Designing a nanobody against a protein tyrosine phosphatase

The target is a protein tyrosine phosphatase from Euteleostomi: MLQLCKITDALLIGNARSACSDELIGREGVTLCVNVSKQQPFPSARVGTLRVPVYDDPNENLYKYFDRCADAVQDEAGRGGRTVVYCKNGRSRSATVCVAYLMKHRSLSLTDAFQEGGTVVQ

The starting nanobody, numbered sequentially rather than by an antibody scheme: QVQLVESGGGLVQPGGSLRLSCVASGFTISNSVMNWFRQAPGKEREFVAGVIVRNGGTYYADSVKGRFTVSRDDAKNTVYLQMNSLKPEDTGVYYCKRTDAGQGAELWGQGTQVTVSS

Structures and binding outcomes here are all computed predictions, not measurements.

1. The binder with Thr99Ile + Ala101Gly is predicted to bind more strongly than the starting design. In CDR3, Thr99 only grazes the target, whereas the larger, nonpolar Ile99 packs against target Gly29 and Arg82. Gly101 gives up alanine's contact with target Ala10 but keeps the backbone hydrogen bond to target Gly80. Neither substitution can be credited alone, and the pair becomes the incumbent.

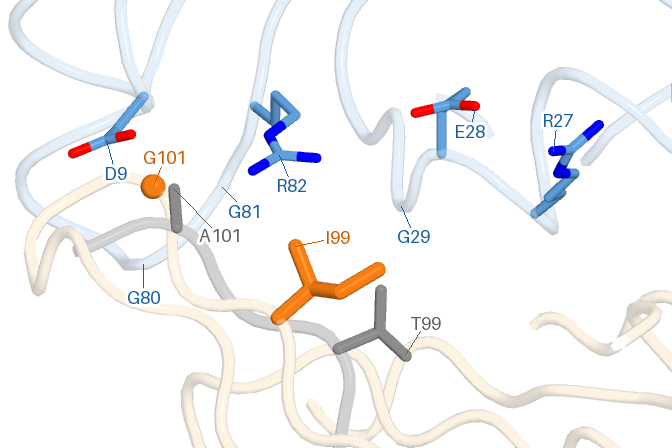
Thr99Ile + Ala101Gly near target Gly29, Gly80 and Arg82, with old side chains gray, new ones orange and target residues blue. These views use one predicted model apiece and draw its polar contacts as dashes; some don't hold up in repeat predictions, and the text doesn't count them.

2. Under Tyr59His, predicted affinity goes up. Tyr59 of CDR2 rests on target Gly26 and Ala45. His59 packs on target Ile25 and Gly26 and hydrogen-bonds to the backbone of target Asp22, so the smaller ring may fit better against this helix. His59 joins the incumbent.

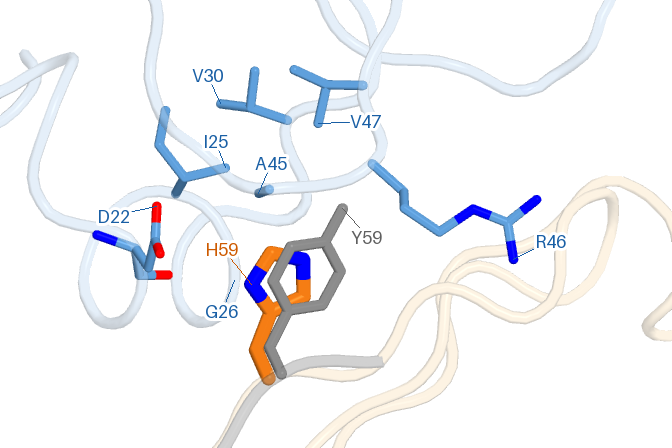
Tyr59His with target Asp22, Ile25, Gly26 and Ala45.

3. The affinity of the Arg54Leu + Asp100Gly mutant is estimated to be far below the incumbent's. Arg54 of CDR2 forms a salt bridge with target Glu76. It also packs on target Arg79, despite their like charges, and hydrogen-bonds to its backbone, while Asp100 of CDR3 lies against target Gly80. Leucine cannot make arginine's polar contacts, and glycine may loosen the loop, but the mutant has no reliable pose in which to check either idea.

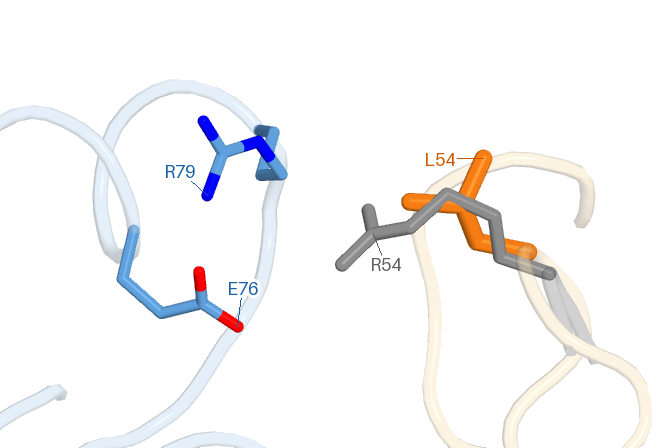
Arg54Leu with target Glu76 and Arg79.

4. For Gly101Leu, computed affinity falls sharply, and no convincing complex emerges. Gly101 bonds backbone to backbone with target Gly80. Such a close approach probably leaves room for alanine, as in the starting design, but not for leucine.

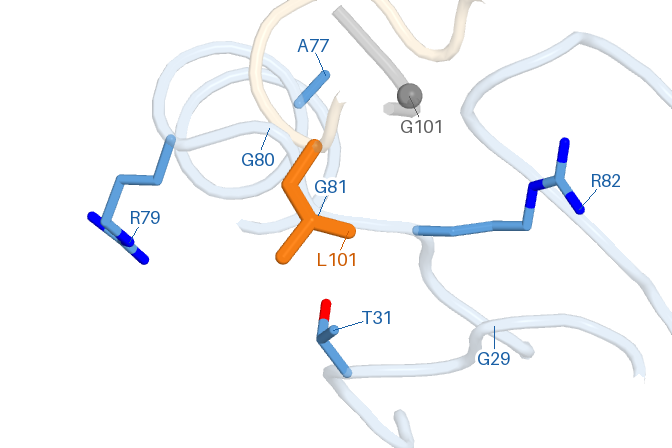
Gly101Leu laid onto the earlier design's pose, near target Arg79, Gly80 and Gly81.

5. If His59Ile is applied, modelled binding stays about flat. Ile59 loses the hydrogen bond to target Asp22, keeps the packing on target Ile25 and Gly26, and adds target Ala45. Nonpolar contact can apparently stand in for the bond. The incumbent keeps His59.

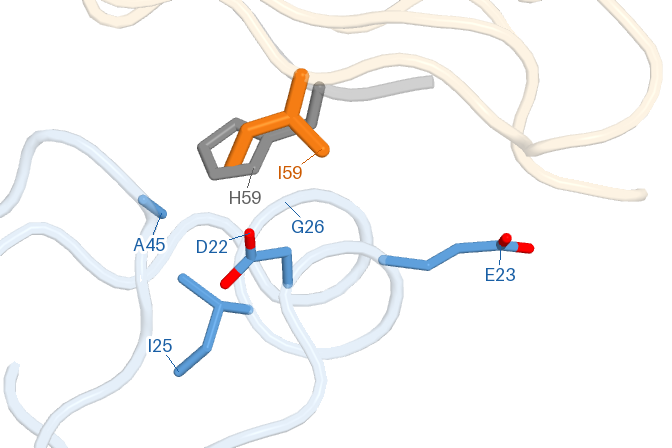
His59Ile with target Asp22, Ile25, Gly26 and Ala45.

6. Given Ala105Asn, the mutant is expected to roughly equal the incumbent. Both side chains at this CDR3 position only brush target Asp9, so the added amide finds no real partner. Ala105 stays.

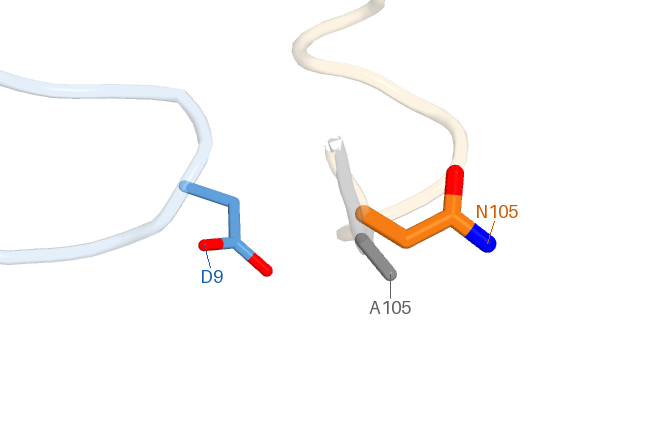
Ala105Asn beside target Asp9.

7. The binder with Arg54His is predicted to bind more weakly than the incumbent. The contacts with target Glu76 and Arg79 disappear, and His54 makes no lasting replacement. Histidine is shorter and mostly uncharged, which suggests that this position needs arginine's reach, its charge or both.

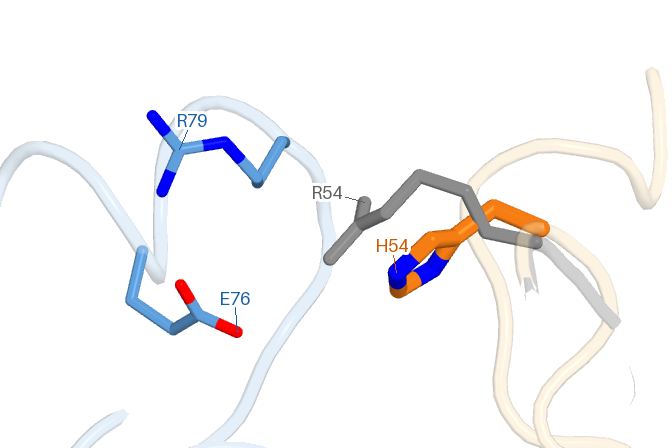
Arg54His with target Glu76 and Arg79.

8. Under Arg54Gln + Asp100Leu, predicted affinity goes down. Gln54 has no salt bridge to target Glu76 and scarcely reaches target Arg79, while Leu100 packs on target Gly80 as aspartate does. Binder Ile99 also loses target Arg82, and binder Gly102 loses its backbone bond to target Ala77. The result agrees with mutant 7, although Leu100 may share the blame.

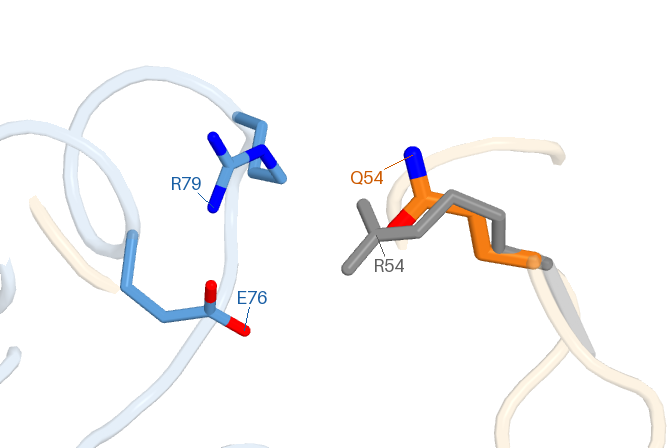
Arg54Gln with target Glu76 and Arg79.

9. The affinity of the Gly104Arg + Glu106Tyr mutant is estimated to be lower than the incumbent's. In CDR3, Arg104 packs on target Asp9, which glycine hardly touches, but forms no salt bridge. Tyr106 replaces glutamate's salt bridge to target Arg82 with a hydrogen bond, and binder Asp100 comes off target Gly80. Giving up the charge pair is a plausible cost, though it is not tested alone.

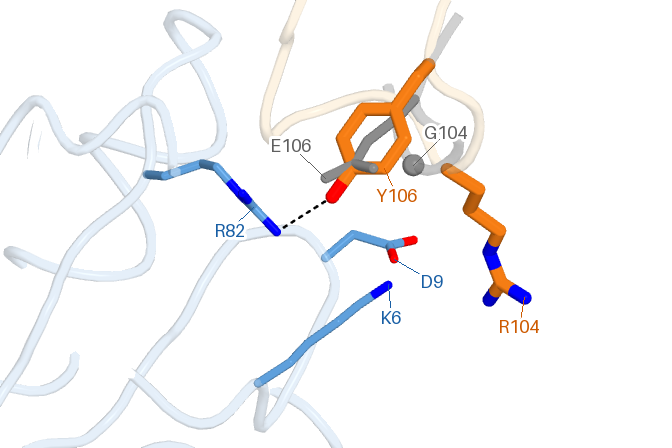
Gly104Arg + Glu106Tyr with target Lys6, Asp9 and Arg82.

10. For Asn31Phe + Val33Thr, computed affinity falls steeply. In CDR1, Asn31 packs on target Arg79, but the bulkier Phe31 only skims target Arg79 and Gly80. Thr33, similar in shape to valine but more polar, stays on target Gly29. Binder Ile52 loses target Thr31, and binder Asn55 loses its hydrogen bonds to target Arg46, so the pair seems to unsettle neighbouring CDR2.

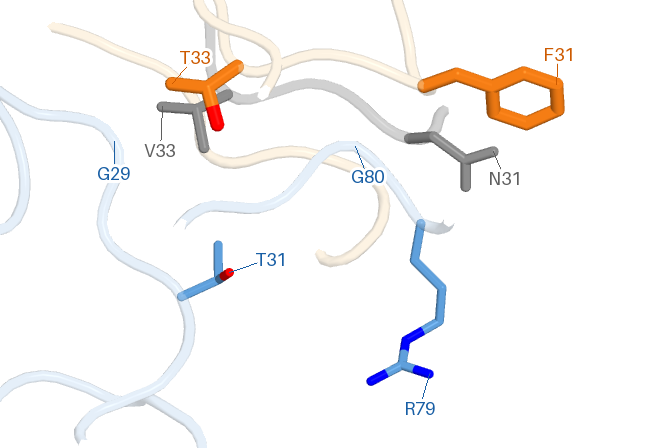
Asn31Phe + Val33Thr with target Gly29, Thr31, Arg79 and Gly80.

11. If Ile52Met + Gly57Asn is applied, modelled binding goes down. In CDR2, Met52 keeps isoleucine's contact with target Thr31, and Asn57 packs on target Arg46, which glycine only grazes. However, binder Asn55 loses its packing and a hydrogen bond at that arginine, and framework Phe47 leaves target Gly26. Gains at binder His59 and Ile99 apparently do not compensate.

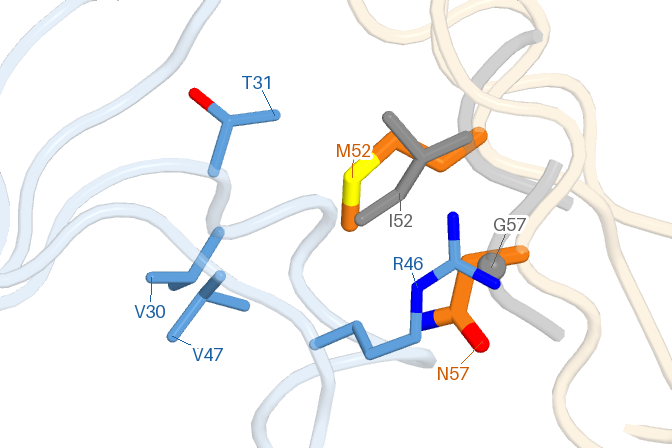
Ile52Met + Gly57Asn with target Thr31 and Arg46.

12. Given Gly101Leu + Gly102Val, the mutant is expected to fall far short of the incumbent, and it cannot be placed on the target with confidence. The two glycines bond to the backbones of target Gly80 and Ala77, respectively, and bulky side chains probably obstruct that approach. Leu101 alone has a similar effect in mutant 4, so we learn little about Val102.

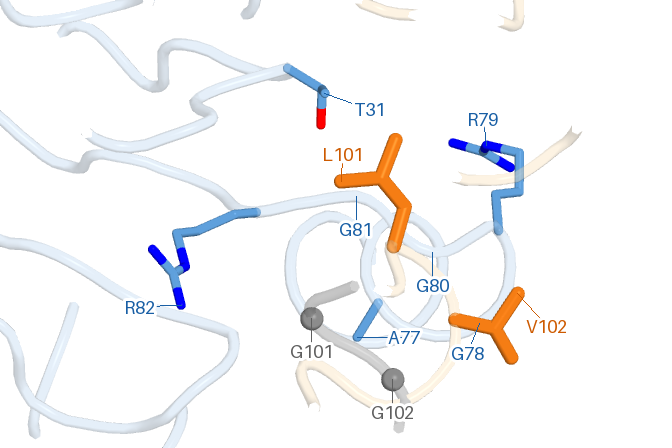
Gly101Leu + Gly102Val laid onto the earlier design's pose, near target Ala77 and Gly80.

13. The binder with Ile99Thr + Gly101Ala is predicted to bind more weakly than the incumbent. This reverses mutant 1 with His59 now present. Thr99 retains only slight contact with target Gly29 and Arg82. Ala101 regains target Ala10, but binder Asp100 and Gly102 lose target Gly80 and Ala77, respectively. Ile99 and Gly101 again appear to seat the loop better as a pair.

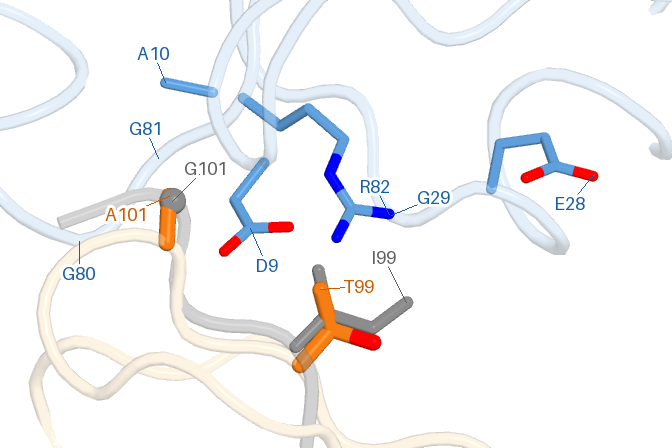
Ile99Thr + Gly101Ala with target Ala10, Gly29, Gly80 and Arg82.

14. Under Ile52Phe + Gly57Asn, predicted affinity holds roughly steady. The Phe52 ring extends beyond target Thr31 to Gly80 and Gly81, and Asn57 packs on target Arg46 and bonds to its backbone. These gains may offset what binder Phe47, Arg54 and Asn55 lose, including the salt bridge to target Glu76. Since mutant 11 also has Asn57, phenylalanine seems to suit position 52 better than methionine in that setting. The incumbent is unchanged.

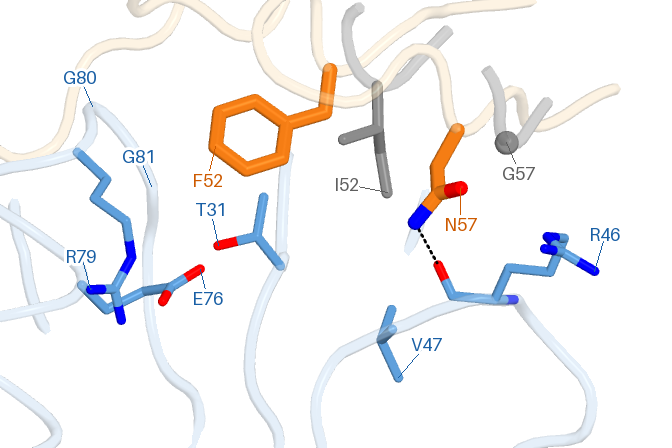
Ile52Phe + Gly57Asn with target Thr31, Arg46, Gly80 and Gly81.

15. The affinity of the Asp100Asn + Ala105Gly mutant is estimated to be higher than the incumbent's. Asn100 still packs on target Gly80, Gly105 still only brushes target Asp9, and binder Ile99 gains target Glu28. These small changes do not clearly explain the result, though removing a negative charge or freeing the loop could help. Both substitutions are carried forward.

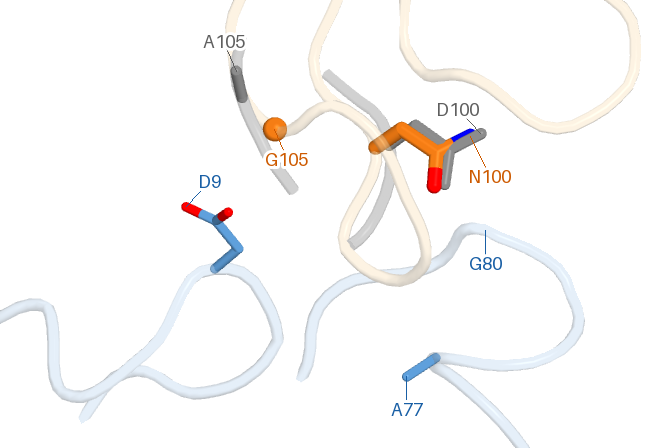
Asp100Asn + Ala105Gly with target Asp9, Ala77 and Gly80.

16. For Gly57Leu, computed affinity stays about level. Leu57 packs on target Arg46, but binder Asn55 loses both its packing and its hydrogen bonds there. One way of holding the arginine seems to replace another, and the incumbent keeps Gly57.

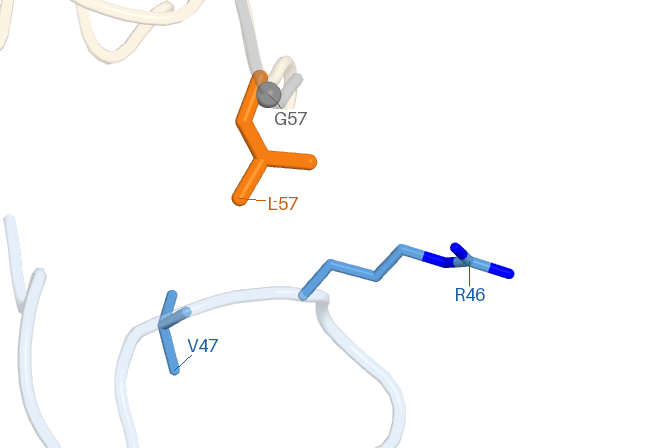
Gly57Leu with target Arg46 and Val47.

The best design overall is mutant 15, which carries Tyr59His + Thr99Ile + Asp100Asn + Ala101Gly + Ala105Gly. It has a confidently modelled interface and is predicted to bind far better than the start.

Its sequence: QVQLVESGGGLVQPGGSLRLSCVASGFTISNSVMNWFRQAPGKEREFVAGVIVRNGGTHYADSVKGRFTVSRDDAKNTVYLQMNSLKPEDTGVYYCKRINGGQGGELWGQGTQVTVSS

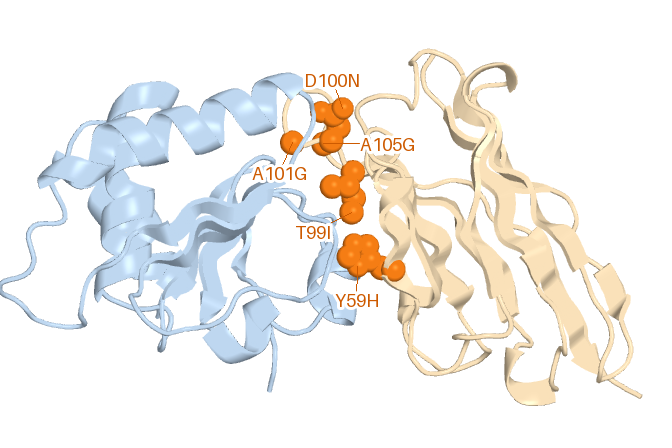
The whole final complex, with the target pale blue, the binder pale orange and side chains that differ from the start as orange spheres.

What does this target want? The predictions favor a CDR3 that lies close against it. Binder glycines 101 and 102 bond to the backbone at target Gly80, Gly81 and Ala77, and nonpolar Ile99 covers target Glu28, Gly29 and Arg82. Acidic Glu106 pairs with that arginine. Neutral Asn100 and Gly105 are favored together, although position 105 makes little contact.

In CDR2, the predictions favor histidine or isoleucine at 59, against target Ile25 and Gly26, and isoleucine at 52, against target Thr31, with phenylalanine comparable when Asn57 accompanies it. Position 54 does best with arginine. Its salt bridge is absent from the final model, so reaching target Arg79 may matter more than pairing charges. Binder Asn55 holds target Arg46, and side chains added at 57 tend to displace its contacts. Binder Asn31, Val33 and Asn35, with framework Phe37 and Phe47, supply much of the remaining contact, though the last three are never varied.

The predictions argue most clearly against a bulky residue such as leucine at 101 and against shortening Arg54. They also disfavor Phe31 with Thr33, Met52 with Asn57, and Arg104 with Tyr106, each judged only as a pair.